The target was a WYL domain-containing protein from Desmospora, possibly a single domain of it: MIDETLRQAIRQEVPVQMIYLDQKGCITQRWVRVQSISRADILVYCLHKRAYRRFKRERVLAAALEDWSFSRCGMTGSTGMIGVD

The starting antibody Fv, with heavy (HC) and light (LC) chains each numbered sequentially, was: VH: EVQLQESGPSLVKPSQTLSLTCSVTGDSLTSRRWSWIRKFPGNKLEYMGYIDSNGRTFYHPSLKSRISITRDTSKNQYYLQLNSVTTEDTATYYCARTGSGYWGQGTSVTVSS VL: DIVLTQSPATLSVTPGDSVSLSCRASQSTSVFLHWYQQKSHESPRLLIKYVFERASGIPSRFSGSGSGTDFTLSINSVETEDFGMYFCQQSYTGPSTFGGGTKLEIK

Here is the predicted structure of the unmutated complex.
């Protein structure tokens, strides 16, 4: 599910909203362009930070593609946001 | 290099269906999202909708009852159908690869009796 | 729908001037705010995507800034080729919408 969303983001060249559990135990969210997916990590470009970062795949809690068409309320009212796990 | 070219009639009568074709070279329809955008007289732009790499479509809500975007991946073409047109549909129609700088040159369509 | 209001409607400048074009959204667009240039009888040309990122081949005199609802396109040292229409577009909330445009013209 999450992996397919990340691969689709690469194929379509569209950003993903990524919900991530950081090392401090905080749930964070950010918009990223996914560059590559490896076994343990993902390499992304963070749109707000304007920087490349590497995130651990196991810490990605949810992912949703950018959706220009409709706003869908999920967790925080983000467009195209998938449901809460 | 990616190129897009619109084709279709320049004049359509009210109540008829507007049908346009976008021919794409230099990229595959199944690798991106592909859009239709129109520009009205007076420089107002409207995003009409797109078809994604999986063939799913999105339409502007005001057009949803009369718009259809389809594709033929074997011809590398995608299409706009707009039913029941009125003079308010007179515009220049563009096809574009979504989120990119690749736009067709545009085709002017007049809806007139 | 998110309404994008561009100001000023017309901006008259001399080549070499530096200018800022405003785009204001009726509600947050996050980073999903893009800028286009359109010259007479041409297709729109993508300048800036995601507020800050110049599109391929766009000169460094173009830059974007802002966040949330308030966005700016800056042109440092306007060149004669820069005159034309400028539009902002949001892609955060469906339907995607465009601003009404700013005409950049020679003084």

All structures and binding effects described here were predicted computationally, and none was measured experimentally.

Predicted binding after HC S31T, HC R56D and LC Y92L was about the same, and the starting Fv remained the working design. HC position 31 stayed at the fringe near target Gln12, and HC position 56 made no persistent contact. LC Tyr92 (CDR-L3) had hydrogen-bonded through its backbone to target Thr79; leucine did not, suggesting that this bond mattered little.

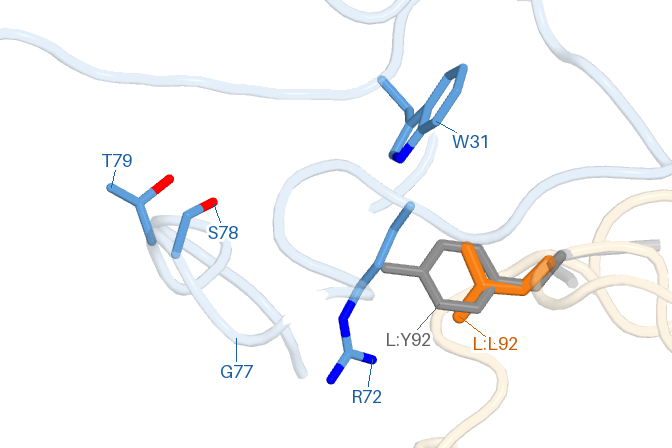
LC Y92L near target Trp31 and Thr79, with the old side chain gray, the new one orange and target residues blue. The close-ups each come from a single predicted structure, whose polar contacts are dashed; the description keeps to bonds found in a majority of the models.

As for HC Y59F, LC Y50R and LC E53Y, the Fv was predicted to bind worse and was not kept. It could not be placed reliably on the target. In CDR-L2, LC Tyr50 had rested against target Pro15 and Leu47, and LC Glu53 had formed a salt bridge with target Arg33. Removing an acid and adding a base beside that arginine was plausibly unfavorable. HC Tyr59 had only grazed target Phe70.

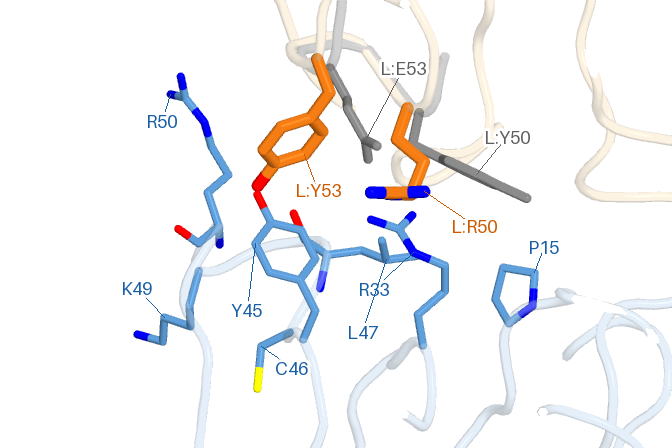
LC Y50R and E53Y, overlaid on the earlier pose, near target Pro15, Arg33 and Leu47.

With LC E53I and S91F, predicted binding weakened, and the working design stood. No dependable binding geometry emerged. Isoleucine could not pair with target Arg33, while phenylalanine lacked the hydroxyl of LC Ser91 (CDR-L3), which had hydrogen-bonded to target Glu66 and lain against Trp68. Either polar loss could have been responsible.

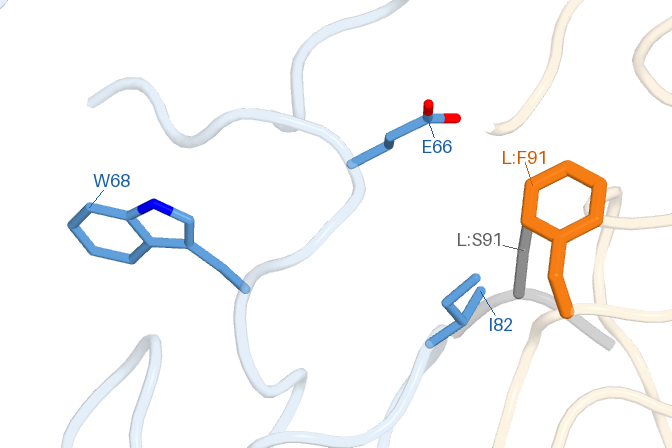
LC S91F near target Glu66 and Trp68.

LC V31L, Y50H and G94E yielded a looser predicted binder, which was set aside. Its placement was uncertain. LC Val31 (CDR-L1) had fitted against target Leu47 and His48, and histidine offered a smaller, more polar ring than LC Tyr50. Replacing LC Gly94 (CDR-L3), which had brushed target Trp68 to Ser71, also added negative charge near an acidic loop.

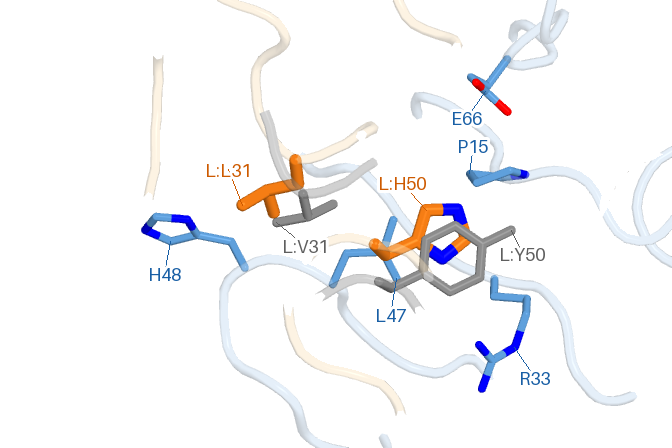
LC Y50H and V31L near target Pro15, Leu47 and His48.

Modelled binding after LC V31Y, Y50H and P95V was weaker, and these substitutions were also dropped. The complex was again poorly defined. LC Pro95 had scarcely reached target Ser69, so suspicion fell on the contacts around target Leu47. Both this variant and the preceding one enlarged LC Val31 and replaced LC Tyr50, leaving the two effects inseparable.

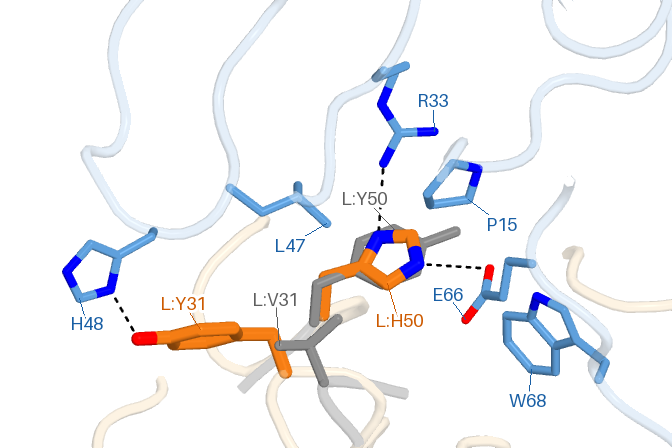
LC Y50H and V31Y near target Pro15, Leu47 and His48.

As for HC R32N, HC R33H and LC Y92N, the Fv was expected to bind worse and was discarded. No credible pose was obtained. In CDR-H1, HC Arg32 had paired with target Glu13, and HC Arg33 had hydrogen-bonded to target Gln12 and the Glu66 backbone. Shorter side chains may have failed to span these distances. LC Tyr92 had supplied only its backbone bond.

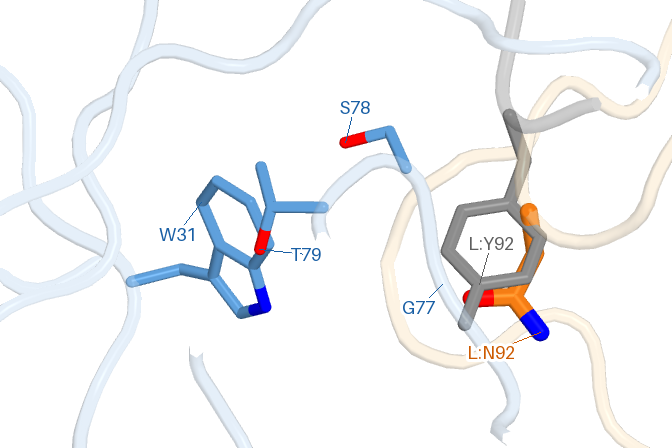
LC Y92N near target Trp31 and Thr79.

With HC R32V and LC F52I, predicted binding held steady, and the working design was unchanged. HC Val32 gave up the salt bridge to target Glu13 and leaned on Gln12 instead, suggesting that the ion pair was dispensable. LC Ile52 (CDR-L2) contacted target Arg50 as phenylalanine had.

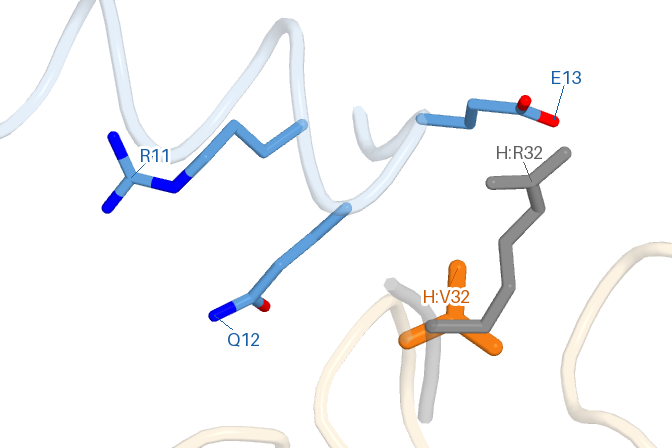
HC R32V near target Arg11, Gln12 and Glu13.

LC F32L and F52V yielded a tighter predicted binder, which became the working design. LC Phe32 (CDR-L1) had touched target Pro15, Trp31 and Glu66; leucine retained only Trp31, while LC Val52 still met target Arg50. LC Tyr50 gained a hydrogen bond to target Glu66. The smaller side chains may have let it approach the carboxylate, although neither substitution was tested alone.

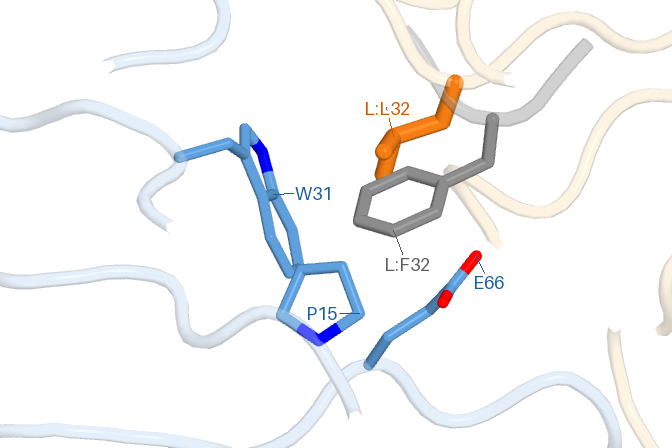
LC F32L near target Pro15, Trp31 and Glu66.

Predicted binding after HC Y50L, LC E53W and LC P95L was much weaker, and the variant was rejected. Its position on the target was unresolved. HC Tyr50 (CDR-H2) had hydrogen-bonded to target Asp67 and contacted Ser69, and leucine had no equivalent donor. Tryptophan removed the charge that paired with target Arg33, whereas LC Pro95 had been peripheral.

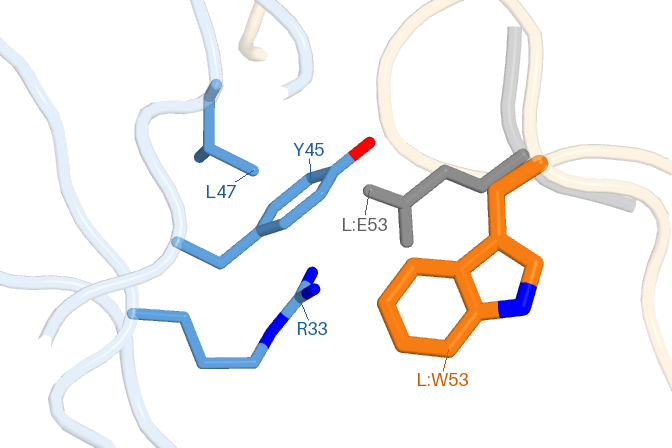
LC E53W, overlaid on the earlier pose, near target Arg33, Tyr45 and Leu47.

As for HC R32H and LC G94S, the Fv was predicted to bind better, and both were carried forward. HC His32 exchanged the salt bridge for a hydrogen bond to target Glu13 and added a main-chain bond with Arg11. LC Ser94 settled against target Asp67. The pose shifted: HC Arg33 gained a salt bridge with target Glu66, and target Trp68 met HC Phe58 while leaving HC Thr98, LC His34 and LC Gln89. The added polar contacts may have outweighed the lost packing.

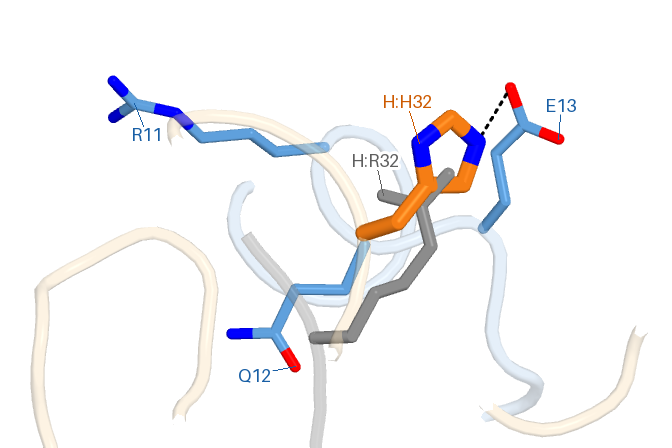
HC R32H near target Arg11, Gln12 and Glu13.

With HC D52Q, LC Y50F and LC S94R, predicted binding weakened sharply, and none was retained. HC position 52 lost its faint contact with target Gln12, while LC Phe50 preserved the packing on target Pro15 and Leu47. LC Arg94 reached the target's Asp67 backbone and Trp68, but HC His32 and Arg33 lost their hydrogen bonds to target Arg11, Gln12 and Glu13. A local gain apparently came at the expense of CDR-H1.

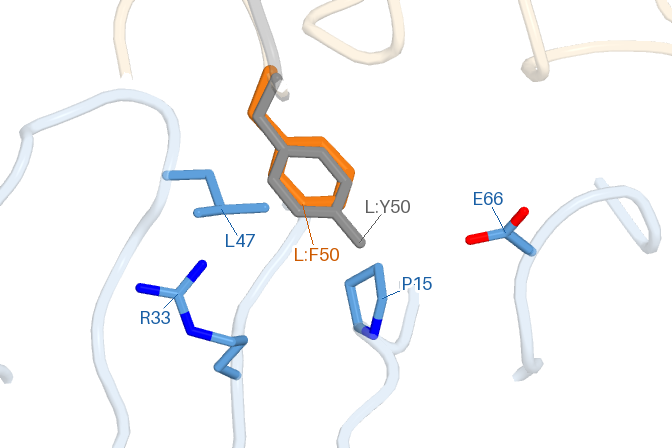
LC Y50F near target Pro15, Leu47 and Glu66.

LC S91P and S94D yielded a far looser predicted binder, leaving the working design in place. Proline forfeited the hydrogen bond from LC Ser91 to target Glu66, and LC Asp94 put a negative charge beside that same carboxylate. The same three CDR-H1 hydrogen bonds disappeared, and new HC contacts with target Gln12 evidently did not compensate.

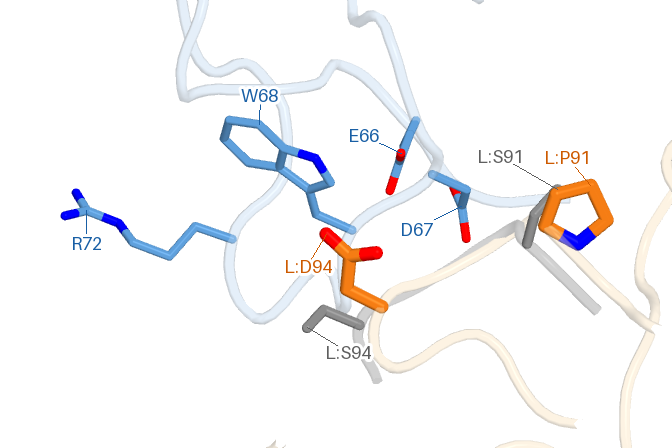
LC S94D and S91P near target Glu66, Asp67 and Trp68.

Modelled binding after LC S91V and S94R was much weaker, and the pair was not adopted. LC Val91 lay against target Glu66 without hydrogen-bonding to it, and LC Arg94 contacted target Asp67 and Trp68. The three CDR-H1 bonds were lost again, with HC His32 turning to target Gln12. Changes in CDR-L3 thus seemed to affect how the heavy chain was seated.

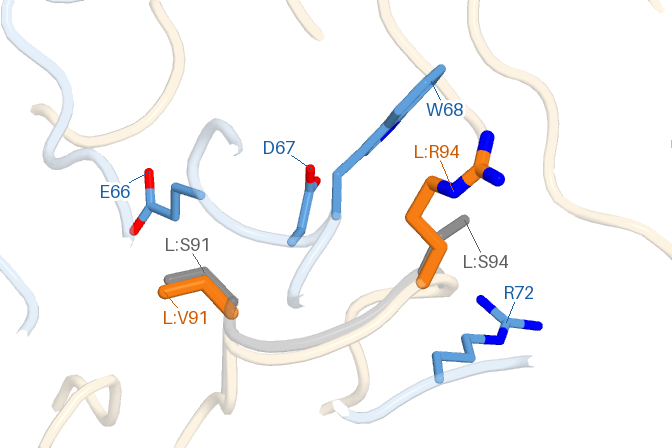
LC S94R and S91V near target Glu66, Asp67 and Trp68.

As for HC H32R and LC Y50F, the Fv was expected to bind worse, so the working design was kept. HC Arg32 restored the salt bridge with target Glu13 but lacked the main-chain bond to Arg11. LC Phe50 still covered target Pro15 and Leu47, and LC Leu32 also reached Pro15. Loss of either the histidine or the tyrosine hydroxyl could have explained the decline.

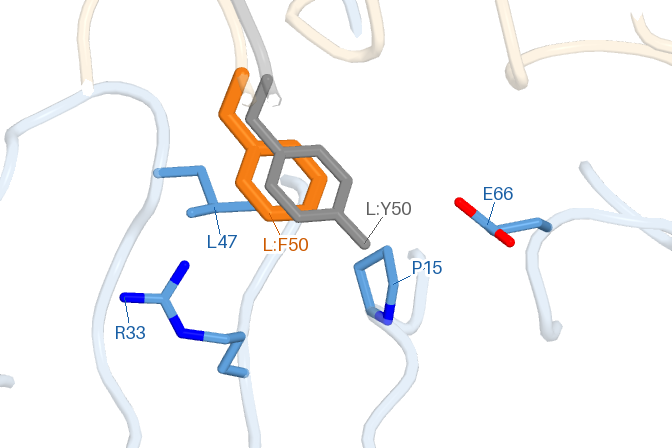
LC Y50F near target Pro15, Arg33, Leu47 and Glu66.

With HC N54D, HC G99A and LC Y92I, predicted binding improved, giving a new working design. HC Asn54 (CDR-H2) had only skimmed the target helix; aspartate formed a salt bridge with Arg11 and a hydrogen bond to Gln8, plausibly offsetting its proximity to Glu4. HC Ala99 (CDR-H3) grazed target Glu13. LC Ile92 traded the tyrosine's contacts with target Trp31, Ser69 and Ser71 for Asp67. As the pose shifted, HC Arg33 lost its salt bridge and HC Phe58 left target Trp68.

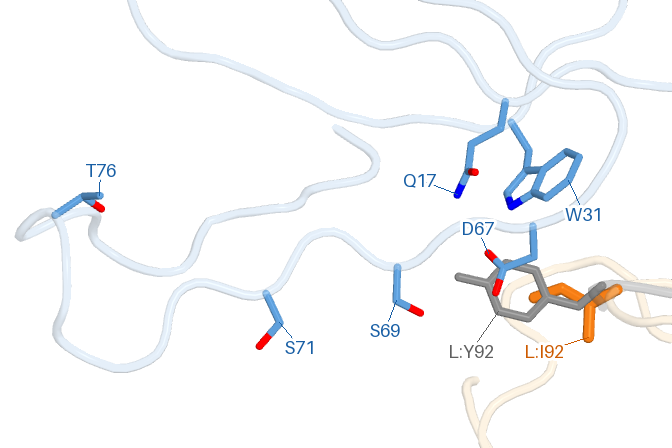
LC Y92I near target Trp31, Asp67, Ser69 and Ser71.

HC R33Y, HC D54I and LC E53D yielded a far looser predicted binder, which was abandoned. It had no well-defined pose. The substitutions removed the arginine that engaged target Gln12 and Val14 and the aspartate that paired with target Arg11. LC Asp53 kept its charge but may have been too short to reach target Arg33.

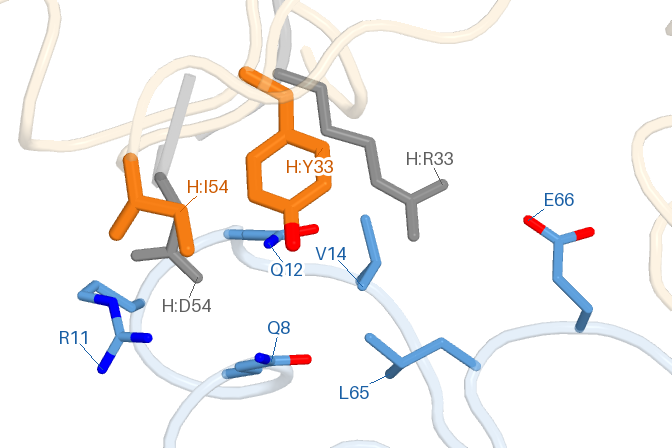
HC R33Y and D54I, overlaid on the earlier pose, near target Gln8, Arg11, Gln12 and Val14.

Predicted binding after HC S100Y, LC S30D and LC S94H was stronger, and all three were retained. LC Asp30 (CDR-L1) turned marginal contacts into packing on target Trp31 and a hydrogen bond to His48. LC His94 made two hydrogen bonds with target Asp67, one between backbones, and lay against Trp68, where serine had merely brushed Glu66. HC position 100 had no lasting contact before or after. In the shifted pose, HC Tyr50 and Phe58 engaged target Trp68 and HC Arg33 bonded to the Glu66 backbone, while HC Ser53 released target Gln12. The new contacts probably contributed jointly.

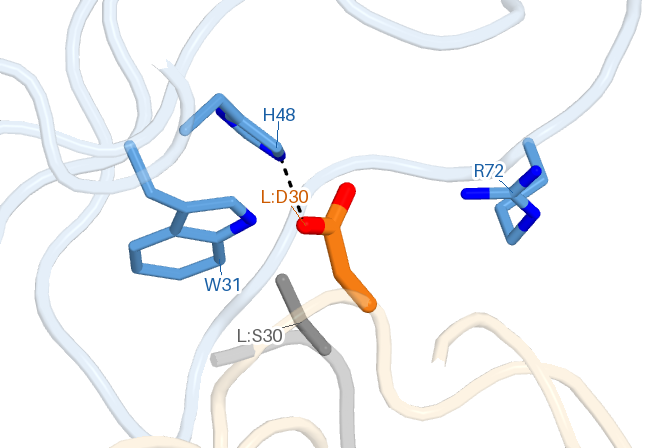
LC S30D near target Trp31 and His48.

This variant was the best overall, with a confidently modelled interface and far stronger predicted binding than the starting Fv: VH: EVQLQESGPSLVKPSQTLSLTCSVTGDSLTSHRWSWIRKFPGNKLEYMGYIDSDGRTFYHPSLKSRISITRDTSKNQYYLQLNSVTTEDTATYYCARTAYGYWGQGTSVTVSS VL: DIVLTQSPATLSVTPGDSVSLSCRASQSTDVLLHWYQQKSHESPRLLIKYVVERASGIPSRFSGSGSGTDFTLSINSVETEDFGMYFCQQSITHPSTFGGGTKLEIK

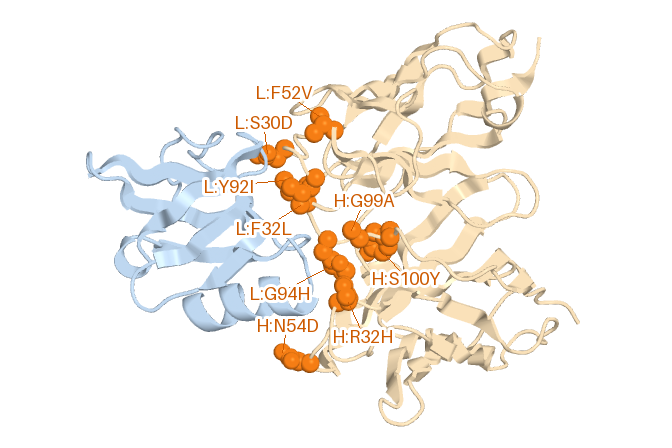
The final complex, with the target pale blue, the Fv pale orange and side chains that differ from the start as orange spheres.

The predictions favored hydrogen-bonding partners for target Arg11 to Glu13, supplied by HC His32, Arg33 and Asp54. Along target Glu66 to Ser69, they favored neutral polar side chains at LC Ser91, LC His94 and HC Tyr50, with HC Phe58 against Trp68. Around target Pro15, Trp31, Leu47 and Arg50, they favored LC Tyr50 flanked by aliphatic residues at LC positions 31, 32 and 52. LC Asp30 suited target His48, and LC Glu53 complemented target Arg33.

Every variant that replaced HC Arg33, HC Tyr50, LC Tyr50, LC Glu53 or LC Ser91, enlarged LC Val31, or placed a charged residue at LC position 94 was predicted to bind more weakly. Because substitutions were always combined, these were patterns to avoid rather than isolated effects.